Side-chain swaps in a minibinder against a Ureaplasma DUF4258 protein

The starting design is a 94-residue helical minibinder that rests mainly its second and fourth helices against a DUF4258 domain-containing protein from Ureaplasma. All structures and binding outcomes here are computer predictions, with designs judged by how a model scores their interface.

Target sequence: MSYYYKSKFRITDHALARFRERAASTDVNIKNLSDTFIIPIINERILGIRPLNSLNDNFHIYMDPKNKGYYFLVDKYTNTIISYTKRTNKNDFYHIKKVK

Starting design: DVITAEDLRDFDPLVQELMRQAITYLLDSPLSEREKRRVLRRVRRAIRRVLRKFRTRRERNEALIMIADFLDDAIDDVEKFDRGLDAFNAALDQ

Predicted structure:
């Protein structure tokens, strides 16, 4: 059994497509890779980094160490990567607690 | 016409904020008022479908996150927004 083929994280088709298009800004080769090559890259990027938590939410936030300003939004109970998007000036998730 | 706080109340606070930010960016964009209204009407319908289709808060939150991410596309590429939402709606029909 090859351990590197057993991902800790699941990924939605949506998040995979977003990673392909948005991570290309710092690695143009990602745009052209098939899903089988991209999934290990995503897992390698977030493996071993400490996630950020939103208070009162069911999510972990993993900042992409290779693409500044982008993060993976993860359902912490299923370990499913739901989105890959850019942090804005208003979007420090430690500070969004006041939405309600 | 406008997505209200009532439409969003059954989602987690982080997810509500993601949607509000996406709406704000759309409203501040250079798109015509007609396109902004069309896009927001499609989004509101999708939100209501999510609430009818999914019973758990987890499923609802995941779906709304996707819709907000599709809404972000509309500013630069409204056809991409429409294709994403069409695929999303088709998946809901299964």
């Amino acid at each position: 059994m090859s351990y590197y083929y057993k991902s800790k994280f699941r990924i939605t088709d949506h998040a995979l497509a977003r990673f392909r298009e948005r991570a290309a800004s710092t690695d143009v080769n990602i745009k052209n890779l098939s899903d089988t090559f991209i999934i290990p890259i995503i897992n390698e990027r977030i493996l071993g980094i400490r996630p950020l938590n939103s208070l009162n939410d069911n999510f972990h936030i993993y900042m992409d160490p290779k693409n500044k300003g982008y993060y993976f939004l993860v359902d912490k109970y299923t370990n499913t990567i739901i989105s890959y998007t850019k942090r804005t000036n208003k979007n420090d998730f430690y500070h969004i607690k006041k939405v309600k | 016409d406008v997505i209200t706080a009532e439409d969003l109340r059954d989602f987690d606070p982080l997810v509500q904020e993601l949607m509000r930010q996406a709406i704000t960016y759309l409203l501040d964009s250079p798109l015509s008022e007609r396109e902004k209204r069309r896009v927001l009407r499609r989004v509101r319908r999708a939100i209501r479908r999510v609430l009818r289709k999914f019973r758990t808060r987890r499923e609802r939150n995941e779906a709304l996150i996707m819709i907000a991410d599709f809404l972000d596309d509309a500013i630069d590429d409204v056809e991409k927004f429409d294709r994403g939402l069409d695929a999303f709606n088709a998946a809901l029909d299964q």

Binder Leu14, Val15 and Ile65 gather around Phe59 on the target's strands, while binder Asp69 and Asp73 form salt bridges with arginines on a target helix. Each design applies its swaps to the incumbent, the best binder so far.

The first design, Tyr25Asp, outperforms the start in silico and becomes the incumbent. The tyrosine's hydrogen bond to target Thr88 is lost, and the aspartate only grazes target Lys90, against which binder Gln21 now rests. These contacts do not readily explain the gain.

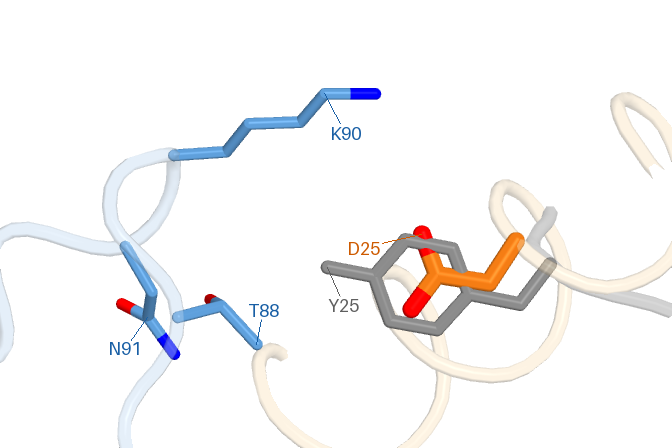
Tyr25Asp, with the old side chain in gray, the new in orange, and target Thr88, Lys90 and Asn91 in blue. Only one of the repeated predictions is pictured each time, with dashes for its possible hydrogen bonds; only those that persist from model to model count as bonds in the text.

Lys80Ala is far inferior by the score. The lysine forms a salt bridge with target Glu21, despite lying near the like-charged target Arg18. With alanine the model finds no reliable placement, suggesting that the attraction outweighs the repulsion.

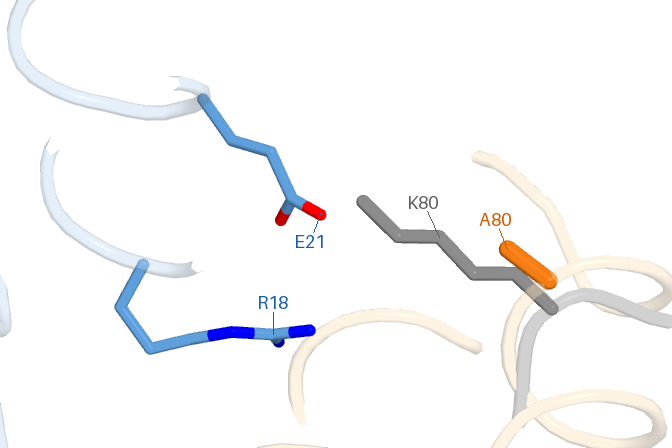
Lys80Ala beside target Arg18 and Glu21.

With Phe70Ser, the binder underperforms badly in silico. The phenylalanine lies against target His14, and without it the binding geometry is uncertain. A small polar side chain probably cannot replace the ring's packing surface.

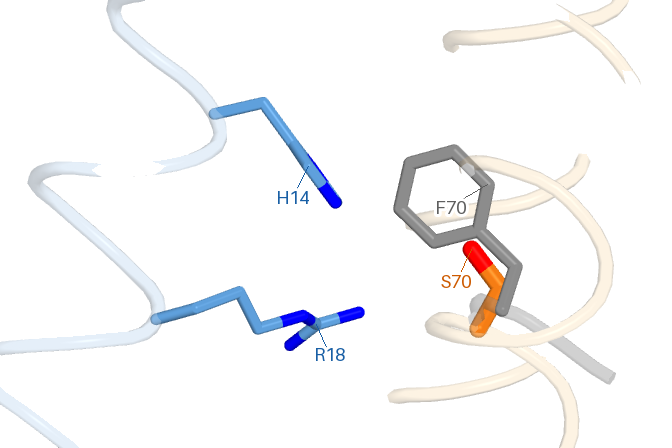
Phe70Ser near target His14 and Arg18.

Leu14Phe is superior by the score and is carried forward. Leucine touches target Asp57, Phe59 and Phe93; phenylalanine keeps both aromatic partners and exchanges Asp57 for target Ile61 and Leu73. The larger ring appears to fill this hydrophobic patch more completely.

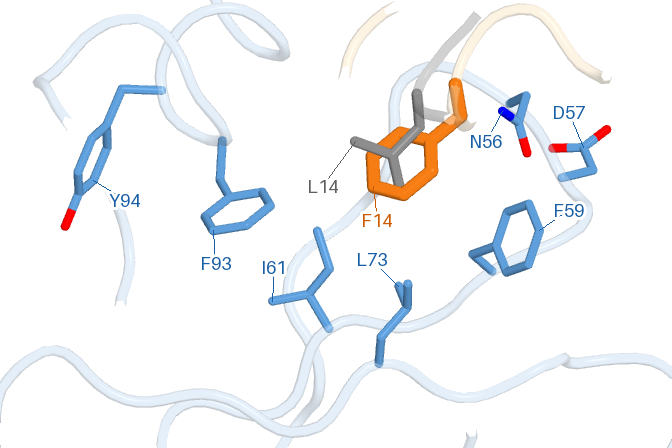
Leu14Phe among target Asp57, Phe59, Ile61, Leu73 and Phe93.

The pair Phe14Met + Val15Phe underperforms the incumbent by a wide margin in silico. Both original residues contact target Phe59, but the variant cannot be placed with confidence. Losing one ring or crowding the patch with another could be responsible.

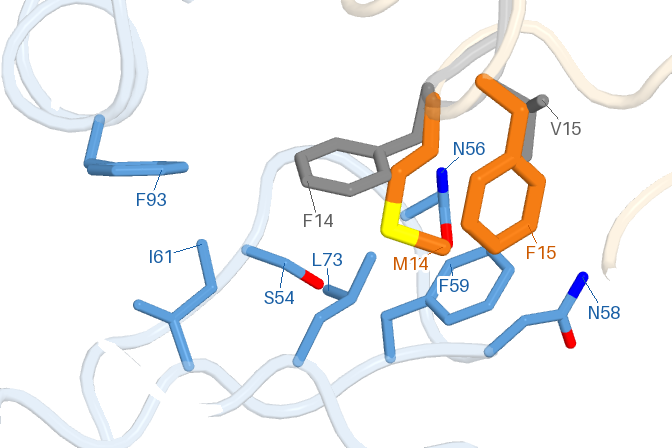
Phe14Met + Val15Phe overlaid on the earlier pose, with target Phe59, Ile61, Leu73 and Phe93.

Asp69Ser + Asp72Phe is greatly inferior by the score. Binder Asp69 hydrogen-bonds to target His14 and pairs with target Arg18 and Arg22, whereas binder Asp72 has no consistent partner. No dependable complex emerges, plausibly because the salt bridges are gone, although the added phenylalanine may contribute.

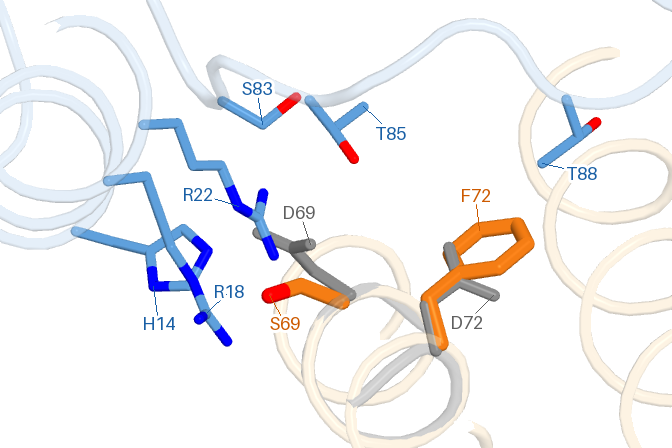
Asp69Ser + Asp72Phe superimposed on the earlier pose, with target His14, Arg18, Arg22 and Thr88.

Gln21Asn + Ala22Arg outperforms the incumbent in silico and replaces it. The glutamine hydrogen-bonds to target Asn91; the asparagine residue bonds to target Asn89, Asp92 and the backbone of Asn91. Where alanine has no regular contact, arginine adds a salt bridge to target Asp92, and binder Asp25 now bonds to target Thr88 and Asn89. This polar network likely secures the target loop, though neither swap can be credited alone.

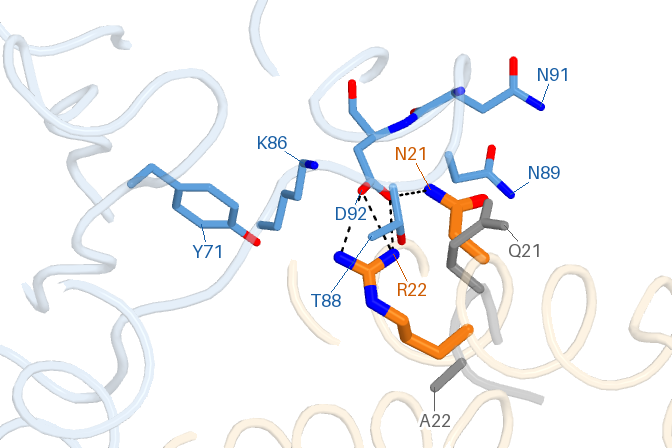
Gln21Asn + Ala22Arg alongside target Thr88, Asn89, Asn91 and Asp92.

Combining Phe14Gln + Phe70His gives a design far inferior by the score. Glutamine leaves target Phe59, Ile61 and Leu73, among others, for target Ser54 and Leu55, while histidine retains target His14 and hydrogen-bonds to target Arg18. Vacating the hydrophobic patch is a likely cost, but some loop contacts also disappear and the swaps are not separated.

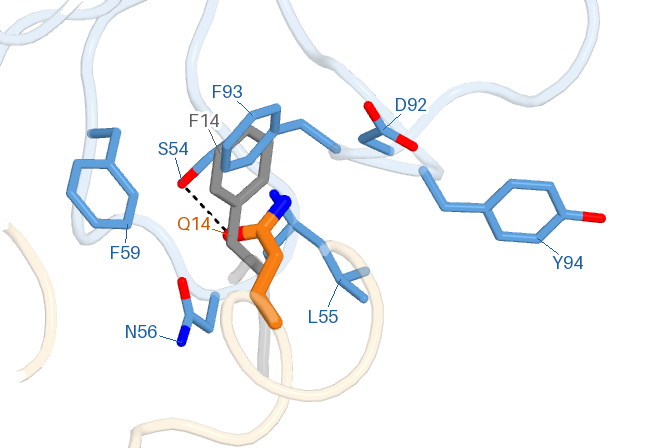
Phe14Gln with target Ser54, Leu55, Phe59 and Phe93.

Phe14Ile + Glu62Asp underperforms heavily in silico. Isoleucine stays on the hydrophobic patch but no longer reaches target Leu73 or His95. The aspartate, like the glutamate, touches target Ile82, but it brings its charge close to target Asp75. Reduced packing and repulsion may both count.

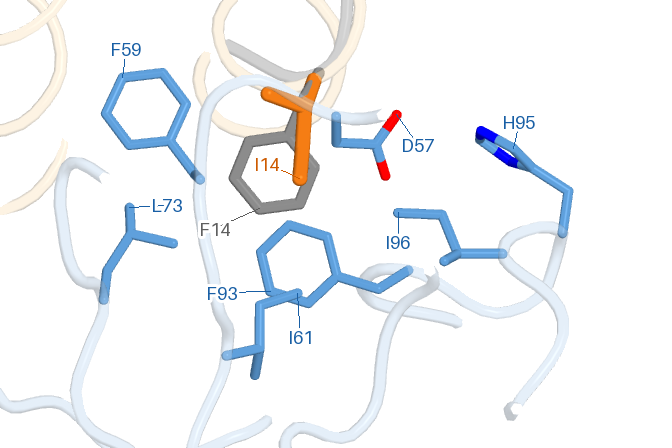
Phe14Ile amid target Phe59, Ile61, Leu73, Phe93, His95 and Ile96.

For Glu62Tyr + Ile65Phe, the result is much inferior by the score. Tyrosine keeps the contact with target Ile82, while the residue at binder position 65 retains target Leu73 but trades Phe59 and Ile82 for Ser83 and Thr85. The binder shifts and loses hydrogen bonds to target Asn58 and Asn91, perhaps because the added bulk does not fit.

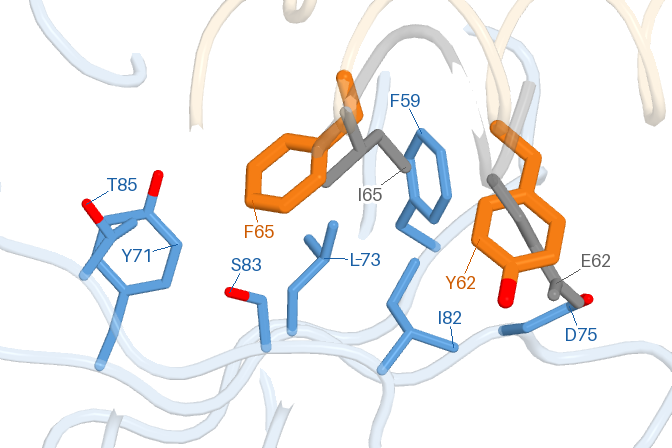
Glu62Tyr + Ile65Phe facing target Phe59, Leu73, Ile82, Ser83 and Thr85.

Glu62Tyr + Asp72Leu is superior by the score, and both swaps are kept. Where glutamate touches only target Ile82, tyrosine also lies against target Asp75 and Thr80 and hydrogen-bonds to Asp75 and Thr78. Leucine turns a glancing contact with target Thr88 into packing, and binder Asp69 gains a bond to target Ser83. The credit cannot be divided, but tyrosine is evidently tolerated, which casts suspicion on Ile65Phe in the preceding design.

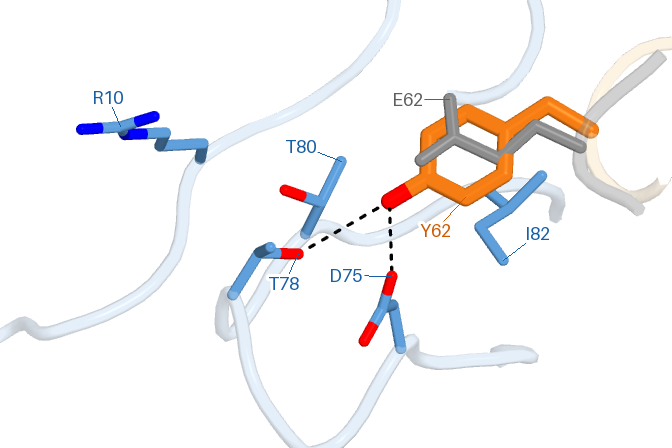
Glu62Tyr beside target Asp75, Thr78, Thr80 and Ile82.

On its own, Tyr62Asp sharply underperforms in silico. Contact with target Ile82 survives, but the tyrosine's hydrogen bonds and wider packing give way to a negative charge near target Asp75. This site seems to prefer a neutral ring that can donate a hydrogen bond over a short acid.

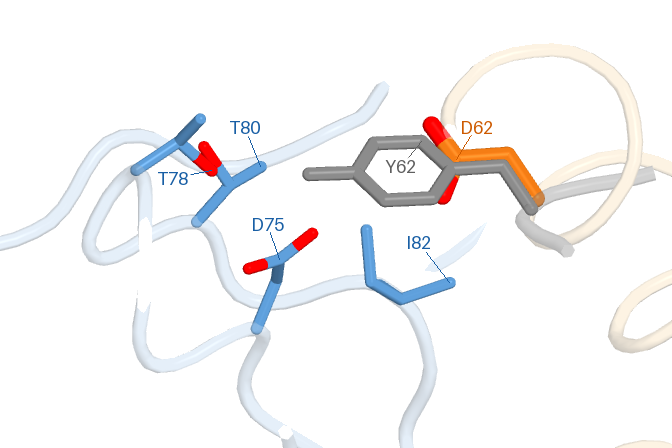
Tyr62Asp near target Asp75, Thr78, Thr80 and Ile82.

Asp69His proves far inferior by the score. The aspartate now hydrogen-bonds to target His14, Ser83 and Thr85 and bridges target Arg18 and Arg22; with histidine, the model settles on no convincing arrangement. This single swap supports a need for a compact negative group here.

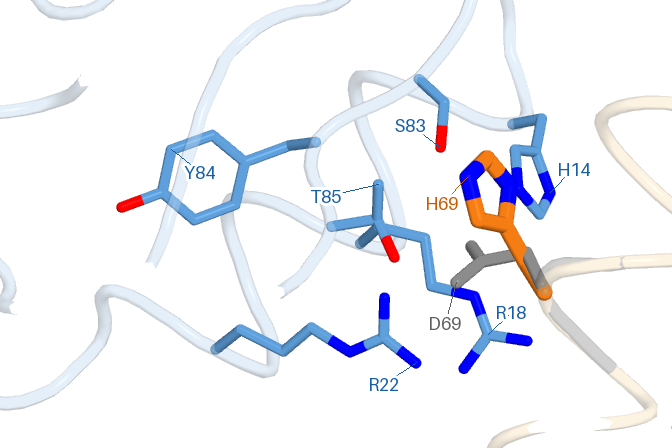
Asp69His mapped onto the earlier pose, with target His14, Arg18, Arg22, Ser83 and Thr85.

The design bearing Asp25Leu + Tyr62Leu underperforms severely in silico. Binder Leu25 touches target Thr88 without the aspartate's hydrogen bonds to Thr88 and Asn89, and binder Leu62 keeps only target Ile82. Binder Asn21 also loses its bond to target Asp92. New bonds elsewhere apparently fail to compensate, though each swap's share is unknown.

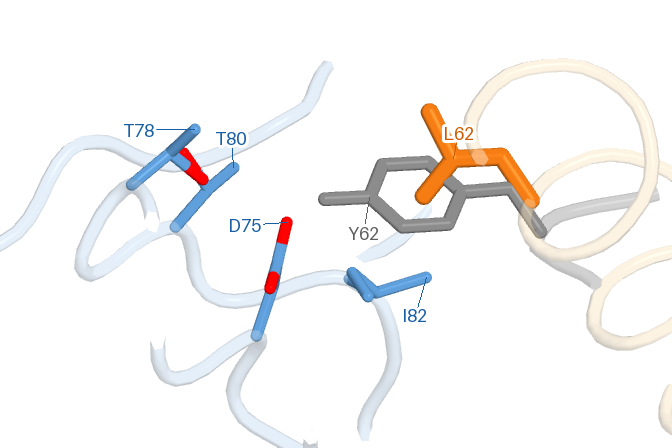
Tyr62Leu with target Asp75, Thr78, Thr80 and Ile82.

Met66Gly + Asp69Trp is inferior by the score, and by a large margin. The swaps remove the methionine that rests on target His14 and the aspartate that pairs with the target arginines, leaving no trustworthy pose. Lost charge, tryptophan's bulk and glycine's tendency to loosen helices are all possible causes.

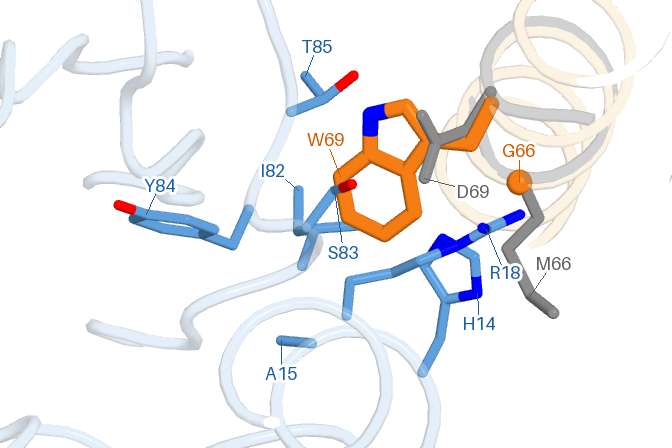
Met66Gly + Asp69Trp set on the earlier pose, with target His14, Arg18, Ser83 and Thr85.

Glu17Ser performs about level with the incumbent in silico and is not adopted. Glutamate only brushes target Asn91 and Tyr94, whereas serine contacts target His95. Packing on target Phe93 and Asn89 is reduced elsewhere, so the changes may offset each other.

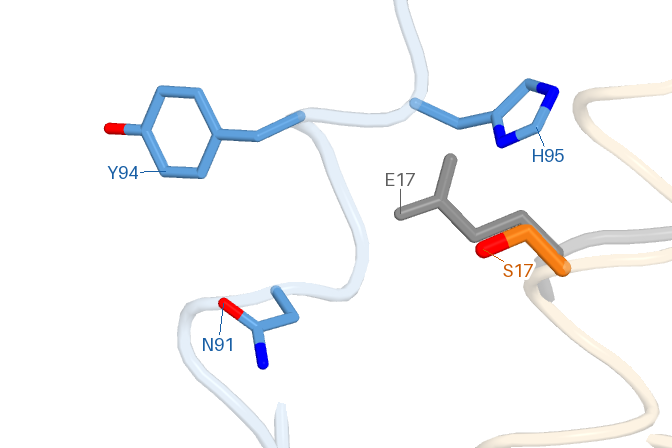
Glu17Ser near target Asn91, Tyr94 and His95.

The best design overall carries Leu14Phe + Gln21Asn + Ala22Arg + Tyr25Asp + Glu62Tyr + Asp72Leu. It is far superior to the start by the score, and its interface is predicted with confidence.

Final design: DVITAEDLRDFDPFVQELMRNRITDLLDSPLSEREKRRVLRRVRRAIRRVLRKFRTRRERNYALIMIADFLLDAIDDVEKFDRGLDAFNAALDQ

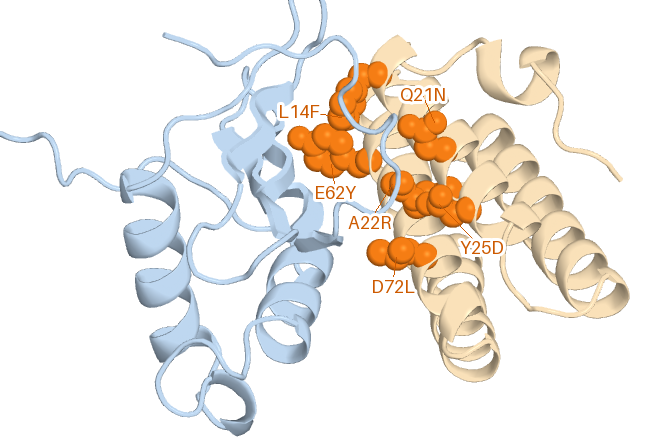
The final complex, with the target in pale blue, the binder in pale orange and side chains differing from the start as orange spheres.

The predictions favor a binder that matches three regions of this target. Over the strands, they favor an aromatic Phe14 with the moderately sized Val15 and Ile65 around target Phe59, and Tyr62 hydrogen-bonding to target Asp75 and Thr78. At the target helix, they favor an acidic Asp69 facing the arginines, Phe70 against target His14 and Lys80 opposite target Glu21. Along the target loop from Thr88 to Asp92, they favor the binder's polar Asn21, Arg22 and Asp25, with Leu72 packing nearby, although most of that evidence comes from paired swaps. Predicted binding suffers in designs that remove the charge at binder position 69 or 80, replace the phenylalanine at 14 or 70, or put aspartate at 62; extra bulk at 15 or 65 is also suspect, though never tested alone.